The binder covers a stretch of β-sheet and its bordering loops on the target, a surface-adhesin protein E-like domain-containing protein from Pseudomonadota. Aromatic and aliphatic side chains dominate these strands, while the loops add acidic and polar groups. Nothing here is measured: every structure and every effect on binding is a computed prediction.

Target sequence: MLTRKIINLLNLKMGLQMKKIIFITLIFFTINGLAVNWKKVAENETGNYYVDFDSIKKHEGLTYYSDLVDFIEPYDGNFSAVSKYKVDCKKENQTWLNFATYSQPMGKGDVIKESTPNEVIYPQNNTIYFFLIKNICNFRKR

Starting design, a 78-residue helical minibinder: DEKLRKALEELEKIVRKAEPPVLKDDVEKIMEALAEFAEKYKDQPDLLRFMLRYVFGQYIGPSTAEYIVSRFLKRLYA

A model of the two together, with the target as the first chain:
Amino acid sequence: MLTRKIINLLNLKMGLQMKKIIFITLIFFTINGLAVNWKKVAENETGNYYVDFDSIKKHEGLTYYSDLVDFIEPYDGNFSAVSKYKVDCKKENQTWLNFATYSQPMGKGDVIKESTPNEVIYPQNNTIYFFLIKNICNFRKR
Amino acid sequence: DEKLRKALEELEKIVRKAEPPVLKDDVEKIMEALAEFAEKYKDQPDLLRFMLRYVFGQYIGPSTAEYIVSRFLKRLYA
Repeated sequence: MLTRKIINLLNLKMGLQMKKIIFITLIFFTINGLAVNWKKVAENETGNYYVDFDSIKKHEGLTYYSDLVDFIEPYDGNFSAVSKYKVDCKKENQTWLNFATYSQPMGKGDVIKESTPNEVIYPQNNTIYFFLIKNICNFRKR
Repeated sequence: DEKLRKALEELEKIVRKAEPPVLKDDVEKIMEALAEFAEKYKDQPDLLRFMLRYVFGQYIGPSTAEYIVSRFLKRLYA
């Protein structure tokens, strides 16, 4: 949670040296890739479902988000899965852009499987993702 | 075949636990169609994986669908 003064100071300092800009960019990329704020949004008997609301982005009429599923019964060393989606809020569909499965809960441990399916999904009525994408589409950052 | 029957029974148990109770009739129709589909396409595992993932992804989400379909196919082709 950055204030206007902190944002302005960061902009000025990052404009001063190329090495500092590259170093801060690498740190920011690494921290964002590892420090994810998962908030639980649903559960059923197969898994617990989380969303990183801080990473929701709107770009060119589409809404992008990440989710995490912790499997109740891990299988073949897969304990959790992190996925990225783009949502067409008018059509009420989402495209499964990519995913990775992990050897520990909560997206921790080693990556077991990784893919970029790029598959369009139309969530059925009264399912977890049916309600979830409506919440994602109505989400407004502060 | 017995491997297919057991795999479908396990898959149905998982699907029923993952969906809201209001969709009970849809689950039965989906499982019946998938049983016919799996028997017809048993010799084409990549096609079967894609189709099962697509169908289940619309009910339980694609990452959970990939997980349960992988379990199903491992049992079917073991």

## Asp25 to Gly and Pro62 to Gly

In the starting binder, loop residue Asp25 has no persistent target contact, while Pro62 in helix 4 rests against target Tyr85, Trp96 and Ile121. With glycine at both positions, the variant is predicted to bind much tighter and becomes the running best. The Gly62 backbone hydrogen-bonds to target Tyr85, and Gly25 grazes target Thr46. Removing the proline ring may free the backbone for this bond, but neither substitution can be credited alone.

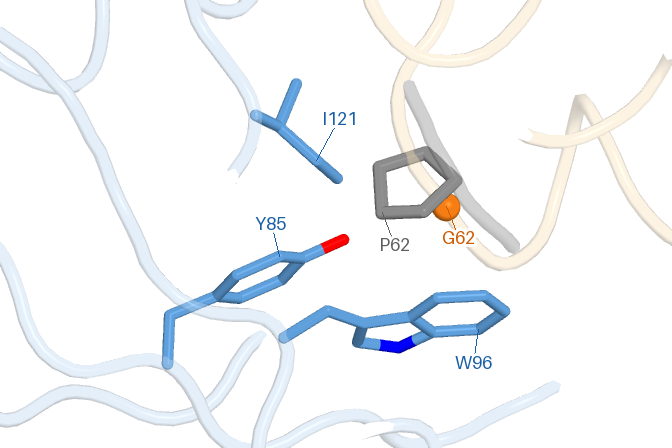
Pro62 to Gly beside target Tyr85, Trp96 and Ile121, with the old residue gray, the new orange and the target blue. Here and below, any dashes link polar atoms that lie close in one sampled model; the text follows the consensus of the predictions, so the two can differ.

## Gly61 to Asp

Binder loop residue Gly61 lightly touches target Tyr85 and Tyr129. When aspartate is introduced here, predicted binding declines sharply. Asp61 lies against target Tyr49 and Tyr129, where its added bulk and partly buried charge are probably costly.

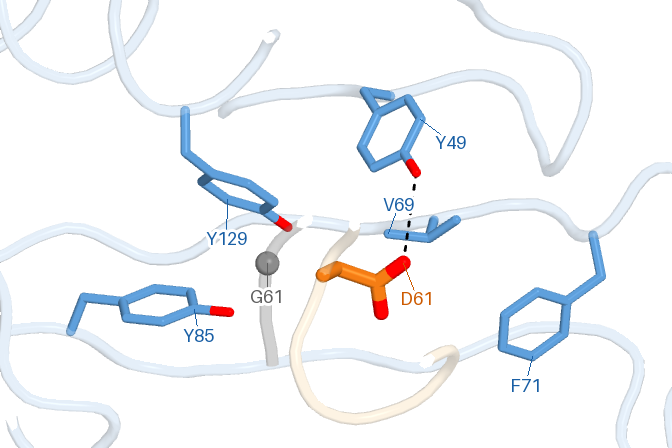
Gly61 to Asp among target Tyr49, Tyr85 and Tyr129.

## Phe56 to Leu

Phe56, in binder helix 3, makes no lasting contact with the target. Judged against the running best, leucine confers improved predicted binding and is carried forward. Leu56 also lacks target contacts, but binder Lys24 and Gly25 gain backbone hydrogen bonds to target Glu45 and Thr46. The effect may be indirect, through altered packing within the binder.

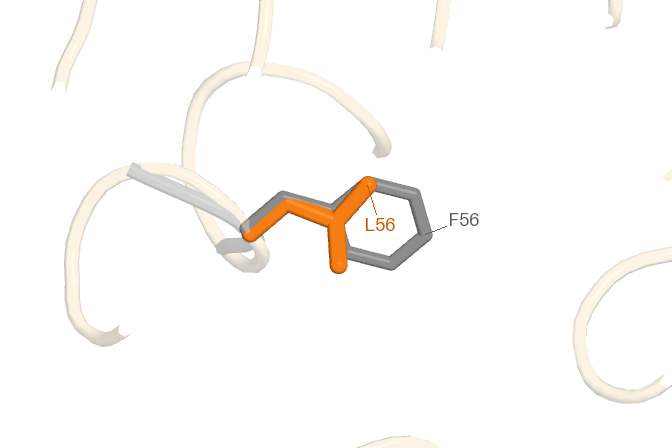
Phe56 to Leu, with no target residue near enough to show.

## Lys24 to Arg and Glu66 to Ser

Lys24 in helix 1 pairs backbones with target Glu45, while Glu66 in helix 4 meets target Phe99 and forms a salt bridge with Lys113. As far as predicted binding goes, the double substitution is neutral and is not retained. Arg24 adds a salt bridge to Glu45, whereas Ser66 scarcely reaches the target and Gly62 loses its hydrogen bond. Gains and losses may cancel.

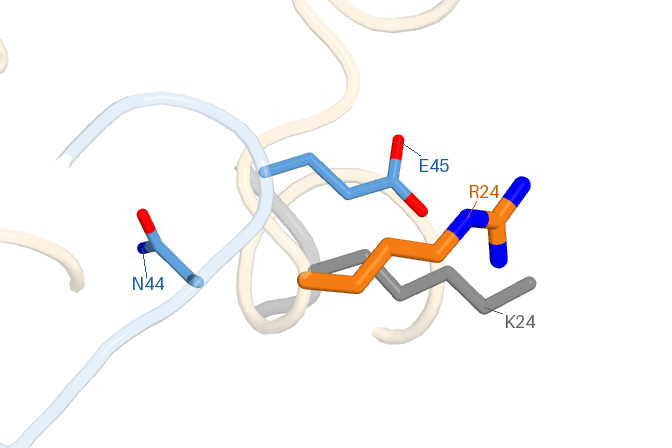
Lys24 to Arg beside target Asn44 and Glu45.

## Tyr67 to Phe and Ile68 to Met

In helix 4, Tyr67 sits against target Thr46, Phe71 and Tyr75 and hydrogen-bonds to the Glu73 backbone, while Ile68 brushes target Thr46. The doubly substituted variant is predicted to bind much more weakly than the running best. Phe67 keeps the aromatic contacts but loses the hydrogen bond, and Met68 remains peripheral. The missing hydroxyl is a plausible cause, although its effect is not isolated.

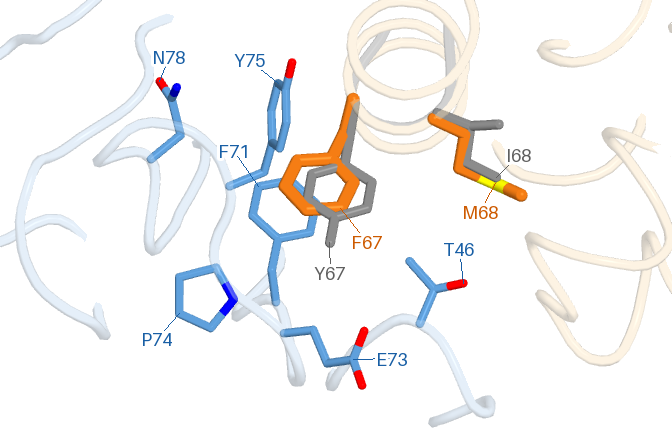
Tyr67 to Phe and Ile68 to Met near target Thr46, Phe71, Glu73 and Tyr75.

## Arg71 to Ile

Arg71 in helix 4 forms a salt bridge with target Glu73 and leans on Tyr75. When isoleucine replaces it, predicted binding holds steady, and the running best is unchanged. Ile71 preserves the Tyr75 contact, suggesting that the salt bridge contributes little.

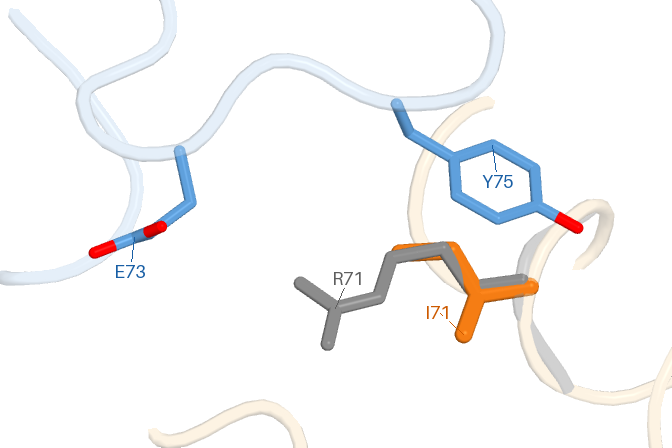
Arg71 to Ile beside target Glu73 and Tyr75.

## Thr64 to Val

Thr64 in helix 4 contacts target Thr46 and hydrogen-bonds to Tyr49. Against the running best, valine confers no appreciable change in modelled binding and is not adopted. Similar in size, it nestles against target Thr46, Tyr49 and Val69, perhaps offsetting the lost bond with nonpolar contact.

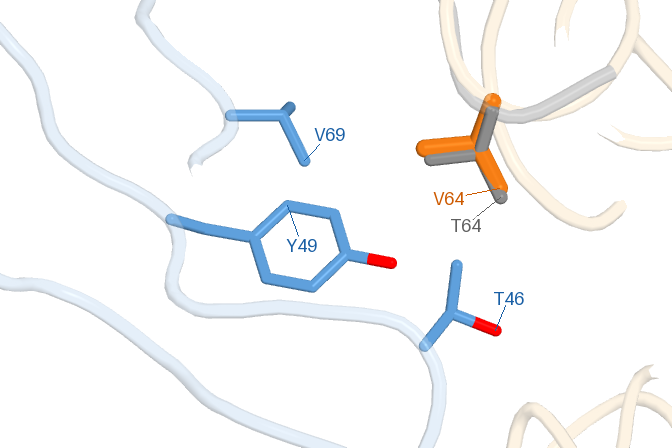
Thr64 to Val among target Thr46, Tyr49 and Val69.

## Arg53 to Trp and Ile60 to Asp

In helix 3, Arg53 lies on target Trp96 and forms a salt bridge with Glu119, while Ile60 skims target Tyr49 and Tyr129. For predicted binding, the two substitutions together are strongly detrimental. The variant cannot be placed reliably on the target, so its contacts are unknown. Losing the salt bridge or charging a hydrophobic position could each contribute.

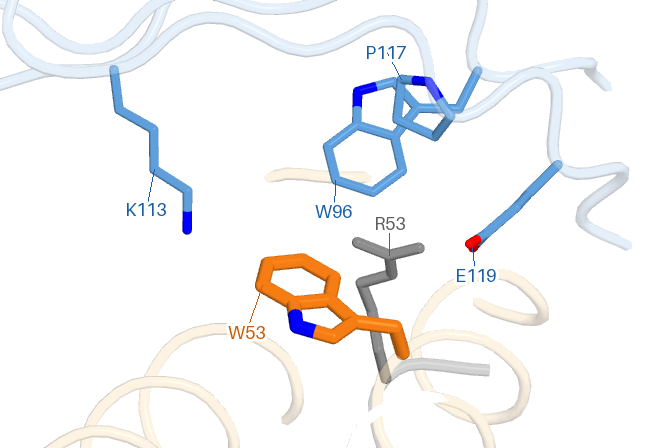
Arg53 to Trp, overlaid on the earlier pose, near target Trp96 and Glu119.

## Gln58 to Ser

Gln58 in helix 3 contacts target Ile121, hydrogen-bonds to the Tyr122 backbone and pairs its own backbone with that of Gln124. The serine variant and the running best are predicted to bind about equally, so glutamine stays. Ser58 keeps the backbone pairing and makes further contacts with Gln124, including a hydrogen bond, which may compensate for those lost.

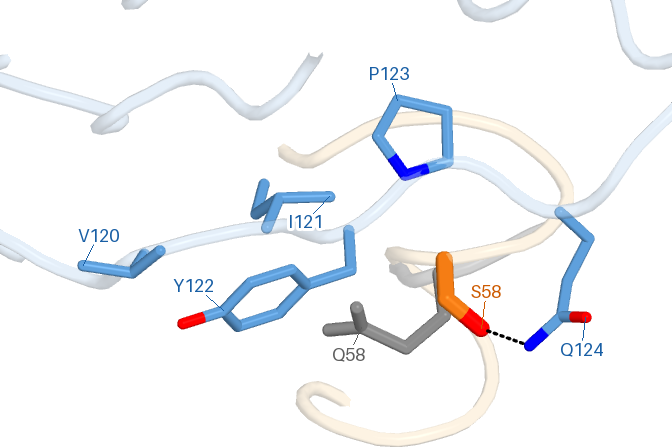
Gln58 to Ser alongside target Ile121, Tyr122 and Gln124.

## Ser63 to His

Ser63, early in helix 4, hydrogen-bonds to target Ser83. When histidine is introduced, computed binding declines steeply. His63 bonds instead to target Asp67 and Tyr129 and meets Val69 and Ala81, while binder Gly62 loses its bond to target Tyr85. The ring probably prevents the helix from seating closely on the sheet.

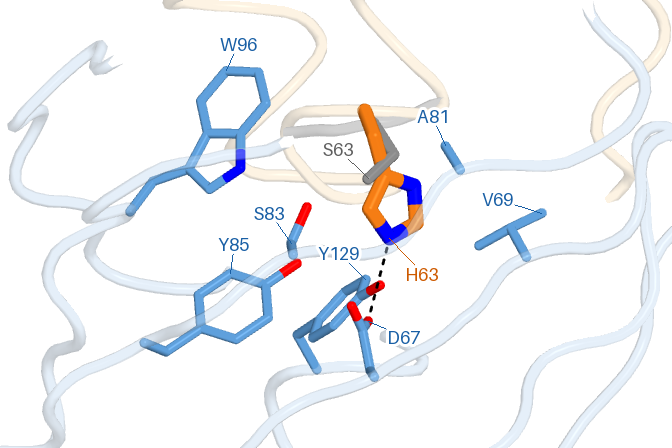
Ser63 to His among target Asp67, Val69, Ser83 and Tyr129.

## Gln58 to Arg

Arginine replaces Gln58, which engages target Ile121, Tyr122 and Gln124. Judged against the running best, it confers greatly diminished predicted binding. Arg58 only grazes target Ile121 through Pro123, and the backbone pairing disappears. Since serine is tolerated, the likely problem is accommodating a long, charged side chain.

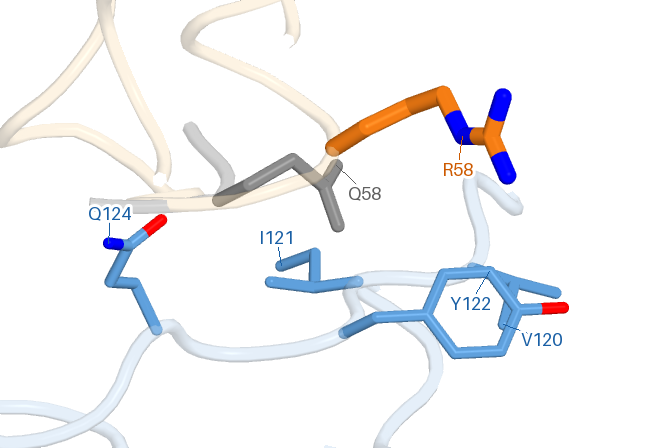
Gln58 to Arg alongside target Ile121, Tyr122 and Gln124.

## Tyr67 to Leu

Binder Tyr67 spans target Thr46, Phe71, Tyr75 and the Glu73 backbone. As far as predicted binding goes, leucine here is highly detrimental. No dependable bound arrangement emerges. Leucine lacks both ring and hydroxyl, so hydrophobicity alone appears insufficient at this site.

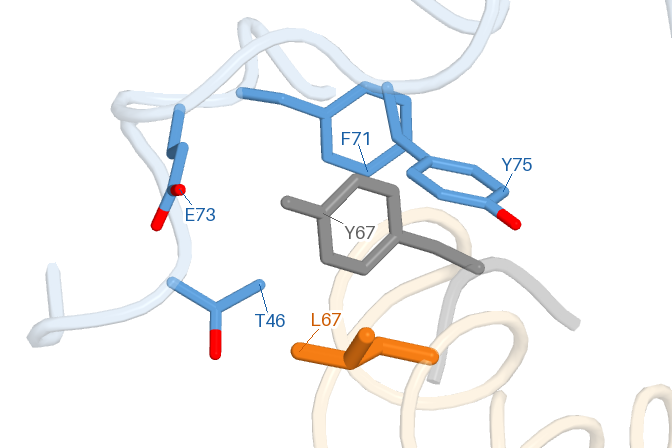
Tyr67 to Leu, overlaid on the earlier pose, near target Phe71, Glu73 and Tyr75.

## Gly57 to Ala

Gly57 in helix 3 makes only glancing contact with target Ile121. The alanine variant is predicted to bind tighter than the running best and replaces it. The new methyl group rests on Ile121, and binder Val27 and Ser63 gain contacts with target Thr46 and Val69, respectively. Alanine probably fills a small gap and may also stabilize the helix.

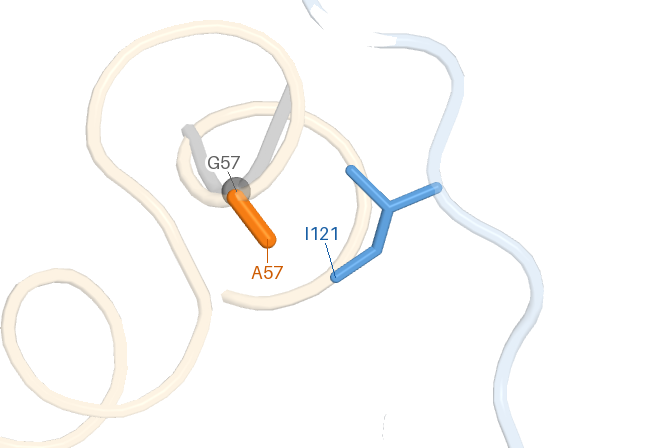
Gly57 to Ala beside target Ile121.

## Gln58 to Trp and Glu66 to Ile

Gln58 still engages target Ile121, Tyr122 and Gln124, and Glu66 meets target Phe99 and Lys113. When both substitutions enter the running best, predicted binding falls markedly. The variant's placement is too uncertain to assign contacts. Bulk at position 58 would fit the arginine result, but Ile66 may share responsibility.

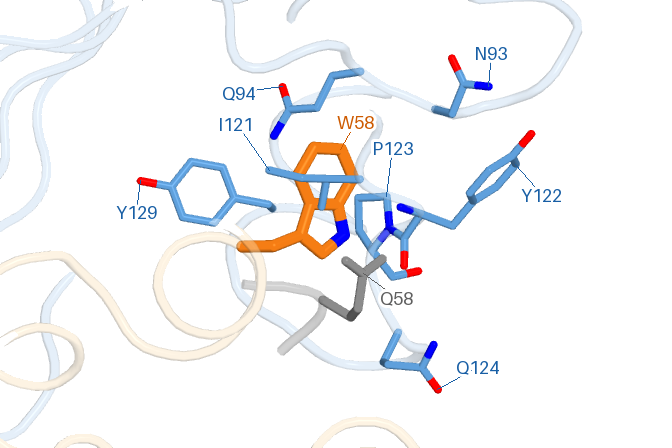
Gln58 to Trp, overlaid on the earlier pose, near target Ile121, Tyr122 and Gln124.

## Gly61 to Phe

Gly61 lies just within reach of target Tyr85 and Tyr129. Compared with the running best, phenylalanine confers diminished predicted binding. Its ring contacts target Tyr49, Asp67, Val69, Tyr129 and Leu132, but binder Gly25, Val27 and Ser63 each lose an interaction. Together with the aspartate result, this suggests that a side chain here disturbs the fit.

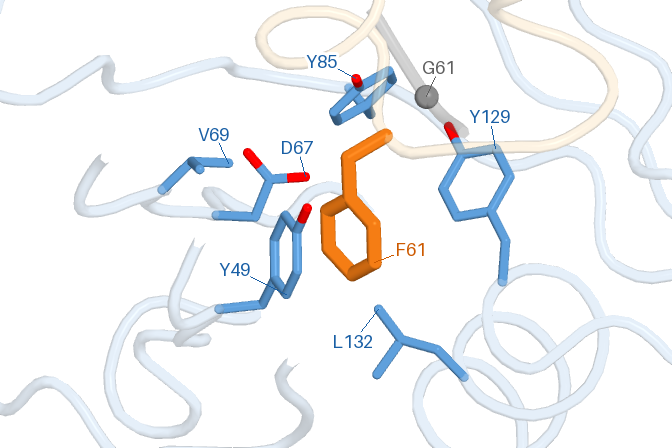
Gly61 to Phe among target Tyr49, Val69, Tyr129 and Leu132.

## Leu23 to Tyr and Ser63 to Thr

Leu23 in helix 1 touches target Thr127, while Ser63 contacts target Val69 and Ser83. For modelled binding, this pair of substitutions is detrimental. Tyr23 adds a hydrogen bond to the target Asn126 backbone and Thr63 one to target Tyr85, but binder Arg16 and Ser70 lose theirs to target Gln124 and Lys113. Crowding at position 63 would echo histidine, although the two effects cannot be separated.

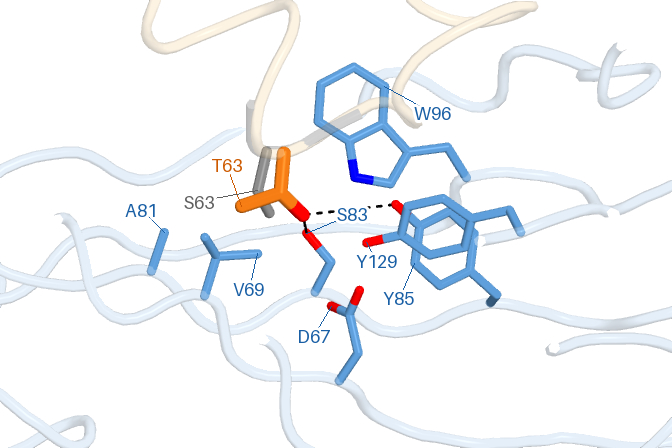
Ser63 to Thr among target Val69, Ala81, Ser83 and Tyr85.

## The best design and the target's preferences

The best design carries Asp25 to Gly, Phe56 to Leu, Gly57 to Ala and Pro62 to Gly, and is predicted to bind far better than the start.

Final sequence: DEKLRKALEELEKIVRKAEPPVLKGDVEKIMEALAEFAEKYKDQPDLLRFMLRYVLAQYIGGSTAEYIVSRFLKRLYA

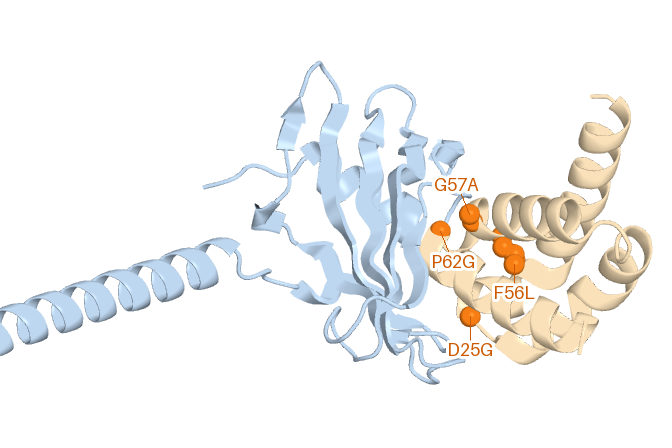
The final complex, with the target pale blue, the binder pale orange and side chains that differ from the start as orange spheres.

The predictions favor small residues where the binder turns into helix 4 against the sheet: glycine at 61, serine at 63 and probably glycine at 62, which is tested only alongside Gly25. They also favor alanine at 57 against target Ile121 and, apparently indirectly, leucine at 56. Position 58 suits glutamine or serine, both of which preserve backbone pairing with target Gln124. Position 67 prefers tyrosine, whose ring meets target aromatics while its hydroxyl can reach the Glu73 backbone. Binder Arg53 and Ile60 are best retained, though the evidence concerns only the pair.

Binder positions 64 and 71 tolerate valine and isoleucine, respectively. The changes to avoid are bulk or charge at 61, larger residues at 63, arginine and possibly tryptophan at 58, and loss of Tyr67. On this surface, extra contacts from a larger side chain often come at the expense of the predicted fit elsewhere.